# Minibinder substitutions against a Bacteroidia AhpC/TSA domain protein

The surface covered by this binder had two parts: a largely hydrophobic helix at the target's N terminus, and a neighbouring patch, mostly loops, that mixed aromatic and charged side chains. The target was an alkyl hydroperoxide reductase subunit C/thiol specific antioxidant (AhpC/TSA) domain-containing protein from Bacteroidia. The binder, a helical miniprotein of 83 residues, met it mainly through its second and third helices.

Target sequence: MRTLFLILFLLITFAGSAQKPAETIPEFTFYKLDNTPFTNKNLPAGKQLFFVFFDVSCDHCHHTIKALSTHINEFEGISIYLITMDKKELLNRFFNEYGKNLVTKRNVLILQDLKNLFIKQFGPRKYPSVFLYSSSKKLIRYSDEDEHLEKFLKIVNGTDN

Starting binder sequence: GEPLERLEREIQRLARAILENVGPDEDPEDLEERLAFRINSIVPDNISPRMSRRERARMRRVAARHLREIIELIRERMARRAQ

Co-folded model of the target and the binder:
Amino acid sequence: MRTLFLILFLLITFAGSAQKPAETIPEFTFYKLDNTPFTNKNLPAGKQLFFVFFDVSCDHCHHTIKALSTHINEFEGISIYLITMDKKELLNRFFNEYGKNLVTKRNVLILQDLKNLFIKQFGPRKYPSVFLYSSSKKLIRYSDEDEHLEKFLKIVNGTDN
Amino acid sequence: GEPLERLEREIQRLARAILENVGPDEDPEDLEERLAFRINSIVPDNISPRMSRRERARMRRVAARHLREIIELIRERMARRAQ
């Protein structure tokens, strides 16, 4: 029954626009690597909020995380949330390989989606997915292409009209 | 190089990576949902504007078949490790 639903989900989502990126940050509960919950009330006031949905086995995600790590100092003014459904032991190896500069930054937080709710709540279309929200928690830009990080840099740094 | 062959190779790479990292404590229902989303993320990279509607449907059916096969392998692996 669940396998048939998953197969139907694959066929349906690929055939159309059944899923749309959340225009406002939905109510969520994710977990820090120490297993403490992180919710909407933990979001900082007055900052743009950057959500990156990734998977350690996704080649395009490797590129996106590596590019973010390379350019991380250009994102200092915003809060960055790296969201994954992967287990912790996979994350240590992944970030040592692709994102070593990220794990030490105060504005970067790795969050586990332990209840598998990000897909339903935020509406990503594929891996990787990147969501930039304003300080009023409204969607500024969504992308599911790994080469679009430059456009986000322009927005965050105030160079994109 | 055919788009279908490329899709099958990418799915097989994904399957190998998942099967090598499946732990006995993972919830199989959650793993299956994650797998479906991962395969759904691969399919668009293998579709081009030149493909007919029939070709796109064939690509989706191949992906769905592989999903079923991988889920069965995961369930078998988890059953053996639980023993």

All structures and binding outcomes here were computed, and none was measured in an experiment.

## Step 1: N to Q at position 40

The variant with N to Q at position 40 showed a gain in predicted affinity over the starting design. On the binder's second helix, N40 had rested against target L10 alone. Q40 kept that contact, reached target T13 and F14, and formed hydrogen bonds to T13 and the backbone of target R125. The extra methylene probably let the amide bridge the two parts of the site. The substitution was carried forward.

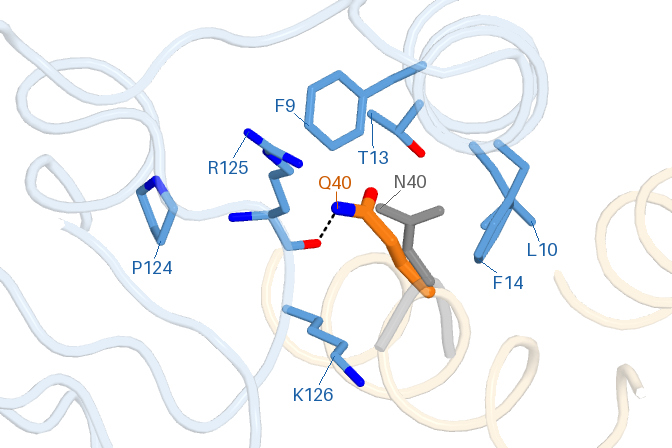
N to Q at position 40, with the old side chain in gray, the new one in orange and target residues including L10, T13, F14 and R125 in blue. Throughout, dashed lines are the polar contacts of just the one model drawn; the discussion ignores those that don't recur across predictions.

## Step 2: R to S at position 34

R to S at position 34 was predicted to make the design bind worse. In the second helix, R34 had lain against target M85, and serine touched both M85 and target N116. The binder shifted, however. Its D30 gained a salt bridge to target K120, while its E26 lost one to target K87 and its R38 lost a hydrogen bond to target S57. The cost may have come from this wider rearrangement, and R34 stayed.

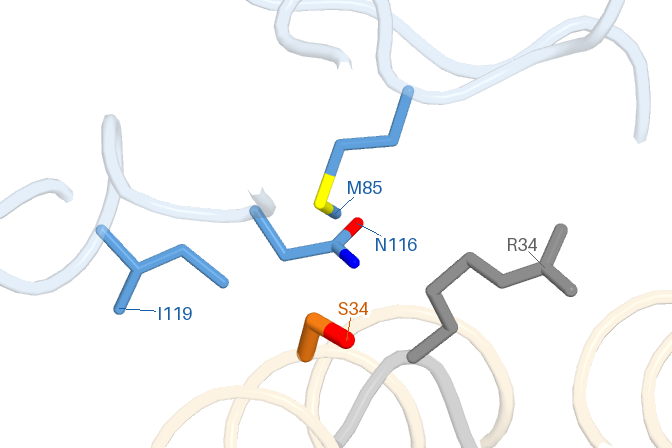
R to S at position 34, beside target M85, N116 and I119.

## Step 3: Q to Y at position 40, A to S at position 64, R to S at position 68

As a variant of the best design so far, the combination of Q to Y at position 40, A to S at position 64 and R to S at position 68 was a weaker predicted binder. Tyrosine kept only the contact with target F14, giving up glutamine's hydrogen bonds. On the third helix, A64 had grazed the target's helix and R68 had leaned on target I7, but neither serine held a contact. A new salt bridge from binder D45 to target K126 apparently did not compensate. The loss could not be assigned to one substitution, and all were dropped.

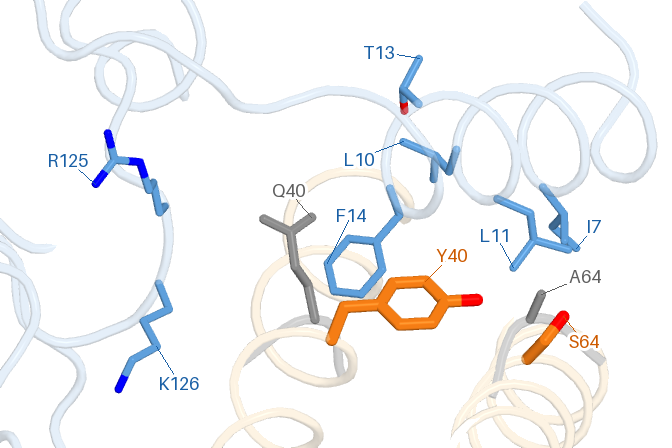
Q to Y at position 40 and A to S at position 64, with target I7, L10, L11, T13, F14 and R125.

## Step 4: P to Y at position 28, R to V at position 38, A to W at position 63

Together, P to Y at position 28, R to V at position 38 and A to W at position 63 gave a large loss in computed affinity. Binder P28 had made no lasting contact, and A63 had only brushed target L10. R38, in the second helix, had formed a salt bridge with target D55, hydrogen-bonded to S57 and lain against Y127. Valine cannot supply those polar interactions, but the variant could not be placed reliably on the target, so the cause remained uncertain. The set was discarded.

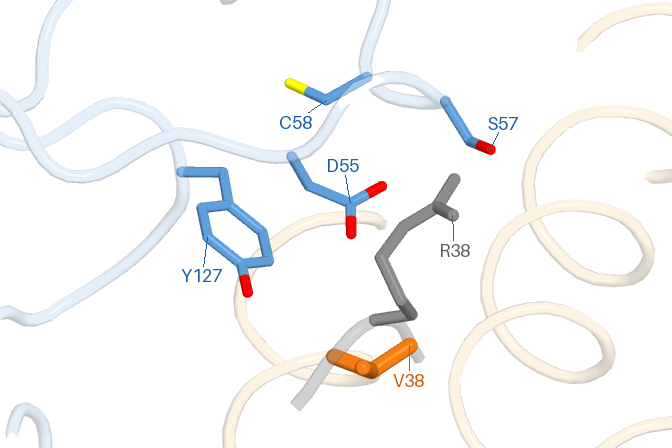
R to V at position 38, with target D55, S57, C58 and Y127.

## Step 5: R to I at position 60

With R to I at position 60, the design was predicted to bind about as well as before. The third-helix arginine had packed against target F14, whereas isoleucine only skimmed target L11. Other binder residues also covered F14, which may explain why this contact was dispensable. The binder kept R60.

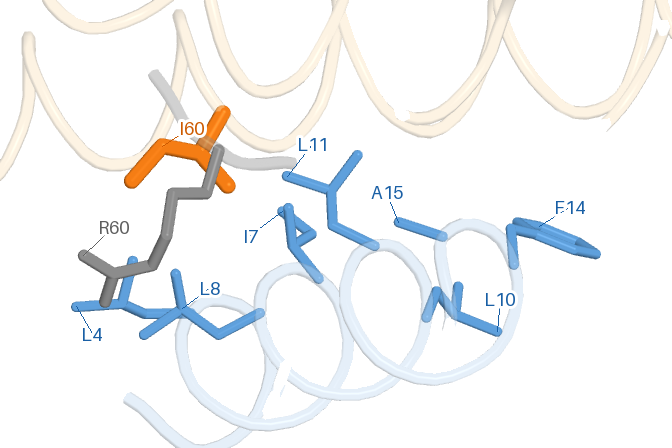
R to I at position 60, facing target residues including L10, L11, F14 and A15.

## Step 6: R to E at position 38

Compared with the best design so far, R to E at position 38 produced a weaker binder in the prediction. Glutamate touched and hydrogen-bonded to target Y127, but it put a negative charge beside target D55, arginine's former partner. The binder moved, and its links to target K87, H60 and, through binder R60, F14 were lost, although a salt bridge to target K120 appeared. Charge repulsion was the likely cause, and the substitution was dropped.

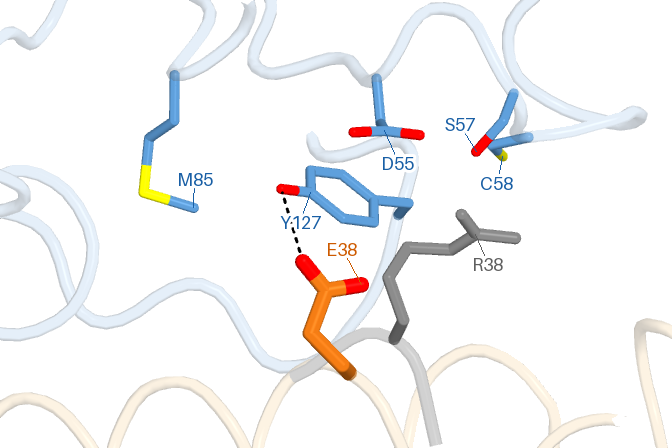
R to E at position 38, near target D55, S57, M85 and Y127.

## Step 7: R to H at position 38, Q to M at position 40, D to E at position 45

The variant carrying R to H at position 38, Q to M at position 40 and D to E at position 45 showed a loss in predicted affinity. These second-helix positions had all made polar contacts with the target: R38 with D55 and S57, Q40 with T13 and R125, and D45 with H60. Histidine is mostly uncharged and methionine lacks an amide, so some of those bonds may have gone. No dependable model of the complex emerged to confirm this, and none of the substitutions was kept.

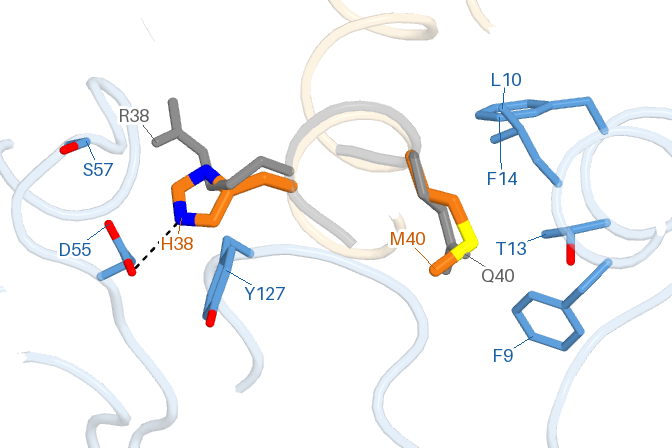
Q to M at position 40 and R to H at position 38, with target L10, T13, F14, D55, S57 and Y127.

## Step 8: R to A at position 34, F to Q at position 37, R to H at position 75

R to A at position 34, F to Q at position 37 and R to H at position 75 were together predicted to make binding far worse. F37, in the second helix, had nestled among target F53, I119 and the loop from P124 to Y127. Binder R34 had touched target M85, and R75 on the third helix had hydrogen-bonded to target T3. Losing the well-enclosed aromatic ring was a plausible cause, but that substitution was not isolated and the variant had no trustworthy bound position. All three were rejected.

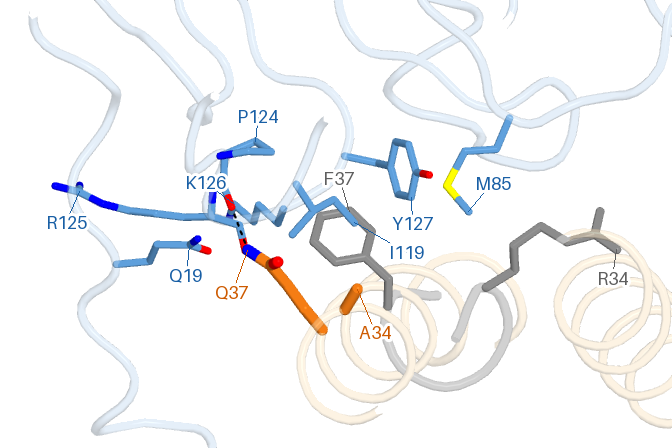
F to Q at position 37 and R to A at position 34, with target M85, I119 and P124 to Y127.

## Step 9: D to S at position 30, R to K at position 38, L to F at position 67

Applied to the best design so far, D to S at position 30, R to K at position 38 and L to F at position 67 yielded a stronger predicted binder. S30, early in the second helix, preserved the hydrogen bond to target N116, and K38 preserved the links to target D55, S57 and Y127. On the third helix, L67 had touched only target I7, while F67 spread across L6, I7 and L10. Binder E32, E33 and A64 also gained contacts along that target helix. Fuller hydrophobic coverage was a reasonable explanation, though the credit belonged to the set. All three were carried forward.

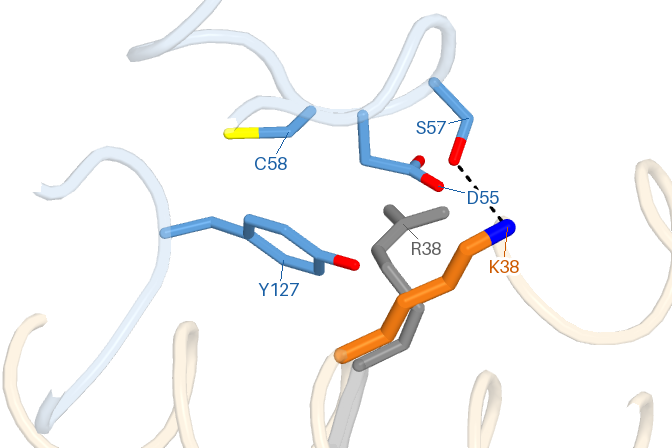
R to K at position 38, alongside target D55, S57, C58 and Y127.

## Step 10: K to M at position 38

Assessed against the target, K to M at position 38 brought a loss in computed affinity. Methionine fitted against target D55, S57, C58 and Y127, but made neither lysine's salt bridge nor its hydrogen bond. Binder R34 paired with D55 instead, without rescuing the result. Since methionine and lysine are similar in size, the comparison suggested that the charged tip mattered here. K38 was retained.

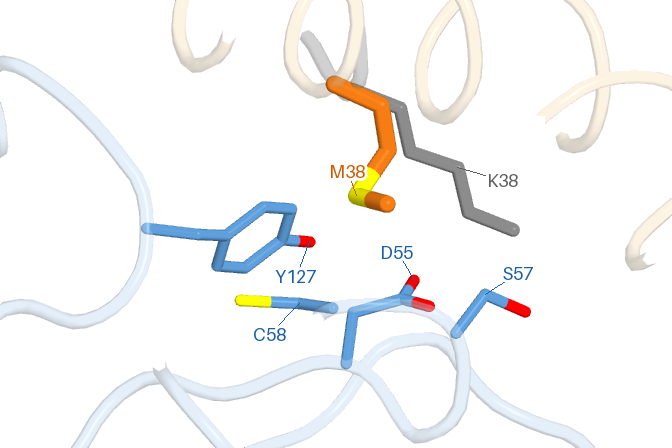
K to M at position 38, with target D55, S57, C58 and Y127.

## Step 11: F to V at position 67

F to V at position 67 made the modelled binding far worse. Where the ring had covered target L6, I7 and L10, valine made no stable contact. Binder E32 and E33 also lost their hold on target R2, T3 and L6. Valine is hydrophobic but was probably too short to span the gap between the helices, and its branched shape is less suited to a helix. F67 stayed.

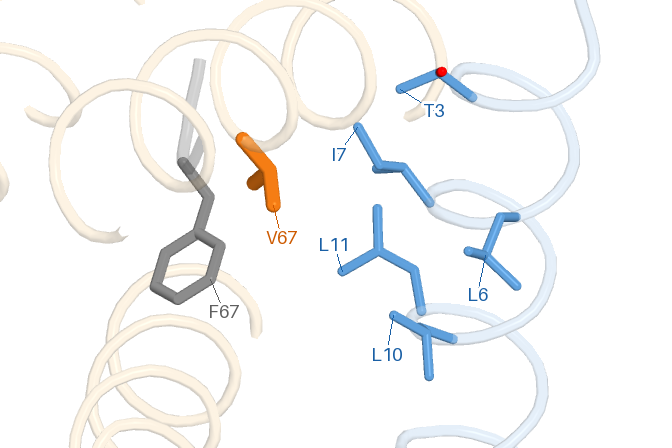
F to V at position 67, opposite target T3, L6, I7, L10 and L11.

## Step 12: P to L at position 44

As a variant of the best design so far, P to L at position 44 was a far stronger predicted binder. Near the end of the second helix, proline had scarcely reached target K126. Leucine packed against target F14, R125 and K126, and binder D45 gained a salt bridge to K126. Leucine probably filled the space between the aromatic ring and the aliphatic stems of the basic residues, and removing proline may also have eased the helix. Some contacts lapsed, including the hydrogen bond from binder K38 to target S57. The substitution was carried forward.

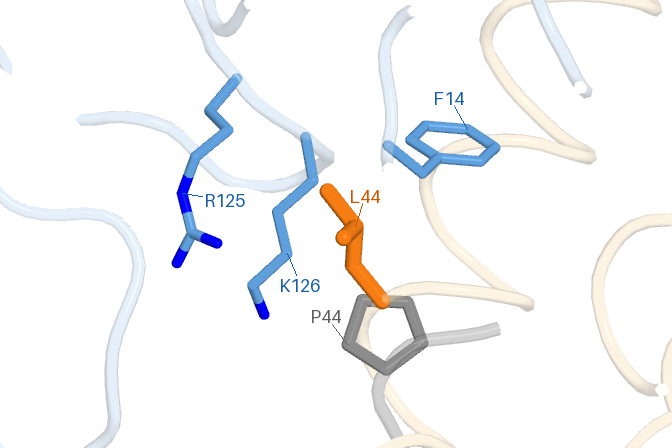
P to L at position 44, with target F14, R125 and K126.

## Step 13: S to D at position 41

The variant with S to D at position 41 suffered a large loss in predicted affinity. In the second helix, serine had sat against target K126 and Y127 and hydrogen-bonded to the Y127 backbone. Aspartate kept the Y127 contacts, including a backbone hydrogen bond, but no longer packed against K126. That small difference did not explain so large a loss; partly burying a charge may have been the cost. S41 was kept.

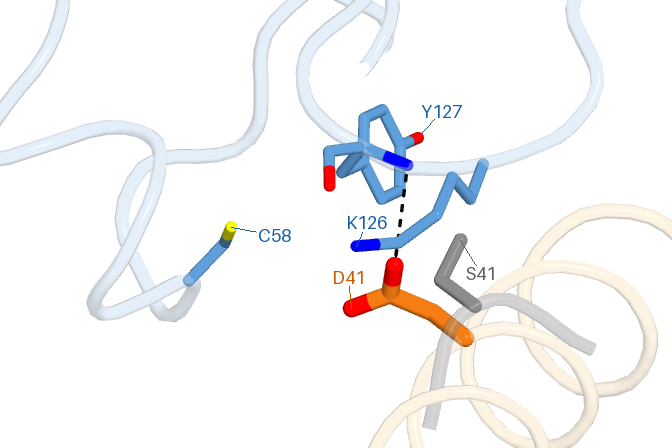
S to D at position 41, near target C58, K126 and Y127.

## Step 14: I to T at position 71

I to T at position 71 left predicted binding essentially unchanged. Both side chains, on the third helix, only grazed target T3. The hydrogen bond from binder R75 to T3 disappeared without evident cost, suggesting that this edge of the interface contributed little. The substitution was not adopted.

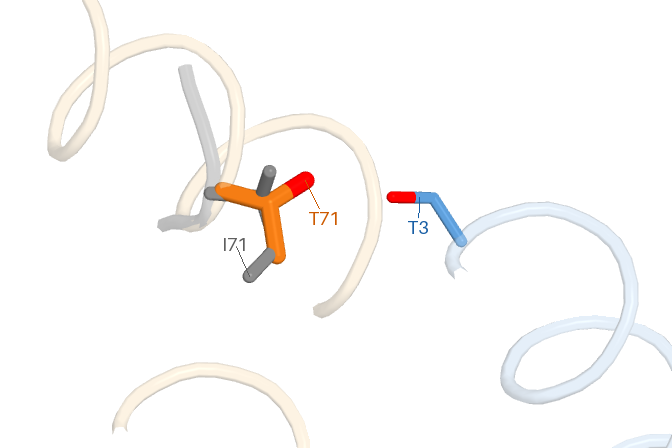
I to T at position 71, beside target T3.

## Step 15: S to I at position 41

Relative to the best design so far, S to I at position 41 gave a far weaker binder in the computation. Isoleucine still touched target K126 and Y127, but had no hydroxyl for the backbone hydrogen bond. Its neighbours suffered too: binder F37 lost target F53, Q40 lost its bond to target R125, and D45 lost its salt bridge to target K126. A bulkier, nonpolar group seemed to disturb the fit along the whole loop, despite a new pairing of binder K38 with target D86. Serine stayed.

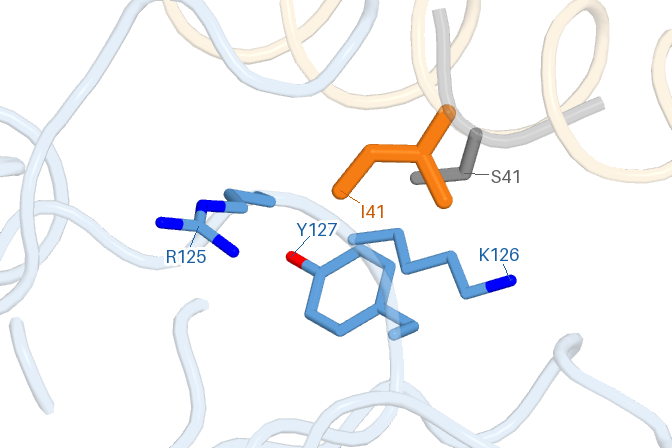
S to I at position 41, with target R125, K126 and Y127.

## Step 16: R to K at position 68

R to K at position 68 produced no appreciable change in computed affinity. Arginine, on the third helix, had rested on target I7, which lysine touched only lightly. Binder F67 already covered I7 and the charge was conserved, so little was probably at stake. R68 remained.

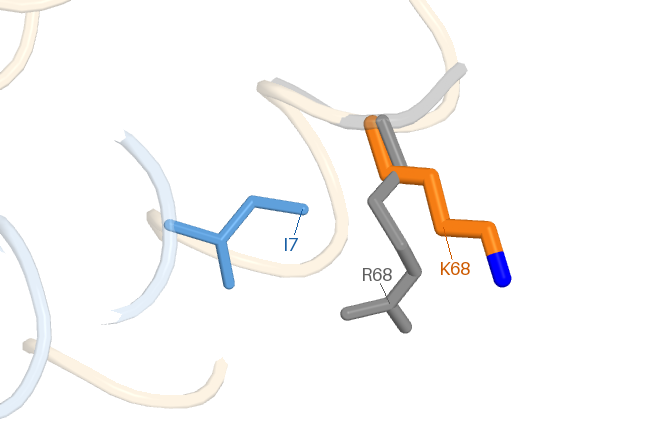
R to K at position 68, next to target I7.

## Step 17: E to L at position 32, S to T at position 41, A to G at position 63

With E to L at position 32, S to T at position 41 and A to G at position 63, the design was expected to bind much as before. In the second helix, L32 traded glutamate's hydrogen bond to target T3 for packing against target L6, and T41 reproduced serine's contacts. G63 brushed target F14, where alanine had held no contact. The binder shifted and lost other contacts with target R2 and L6, so gains and losses may have cancelled. The set was not carried forward.

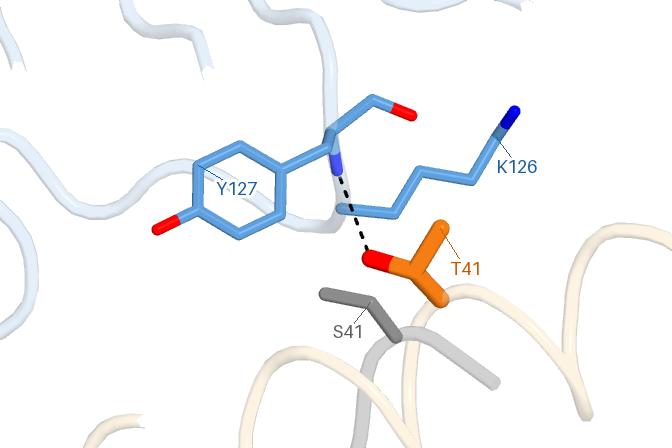
S to T at position 41, with target K126 and Y127.

## Step 18: E to K at position 20, R to Q at position 34, S to T at position 41

As a variant of the best design so far, the combination of E to K at position 20, R to Q at position 34 and S to T at position 41 was predicted to be about equally effective. Position 20, on the first helix, made no lasting contact with either charge. Q34 lay against target M85 as arginine had, and T41 again kept the hydrogen bond to the backbone of target Y127. The preserved contacts probably accounted for the level result, and the substitutions were not adopted.

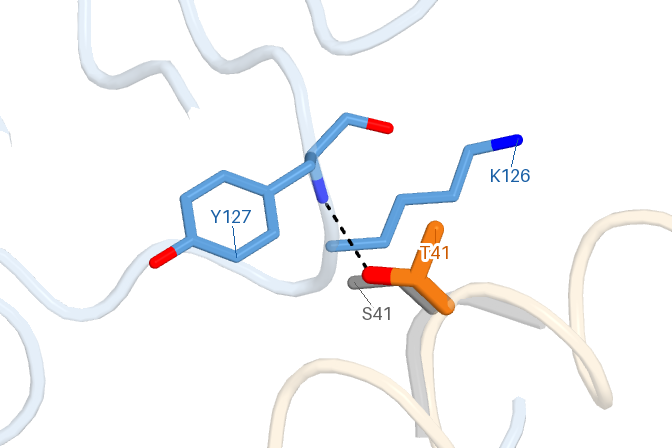
S to T at position 41, shown beside target K126 and Y127.

## The resulting design

The best design overall came from step 12 and carried D to S at position 30, R to K at position 38, N to Q at position 40, P to L at position 44 and L to F at position 67. Its predicted binding was far better than that of the start, and its interface was modelled with confidence.

Final binder sequence: GEPLERLEREIQRLARAILENVGPDEDPESLEERLAFKIQSIVLDNISPRMSRRERARMRRVAARHFREIIELIRERMARRAQ

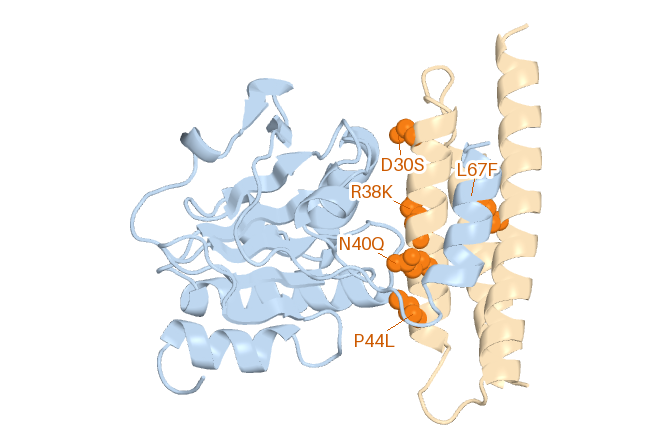
The whole final complex, with the target in pale blue, the binder in pale orange and the side chains that differ from the start as orange spheres.

## What the predictions favored for this target

The predictions favored a second helix that joined the target's hydrophobic N-terminal segment to its loop from P124 to Y127. Glutamine at binder position 40 and leucine at 44 each helped as single substitutions, and both touched target F14 and R125. Binder F37 sat against the same loop and looked worth preserving, although it was never changed alone. On the third helix, a large hydrophobic residue at position 67 suited target L6, I7 and L10, with phenylalanine far ahead of valine.

Binder position 38 did best with lysine or arginine facing target D55. Position 41 favored a small, neutral hydroxyl side chain bonded to the backbone of target Y127: serine, or threonine, which was tolerated in both combinations tried.

The choices to avoid were glutamate or methionine at binder position 38, aspartate or isoleucine at 41, valine at 67 and serine at 34, where the longer glutamine appeared acceptable. Positions 60, 68 and 71 each accepted the one substitution tried there alone, with little change in predicted binding.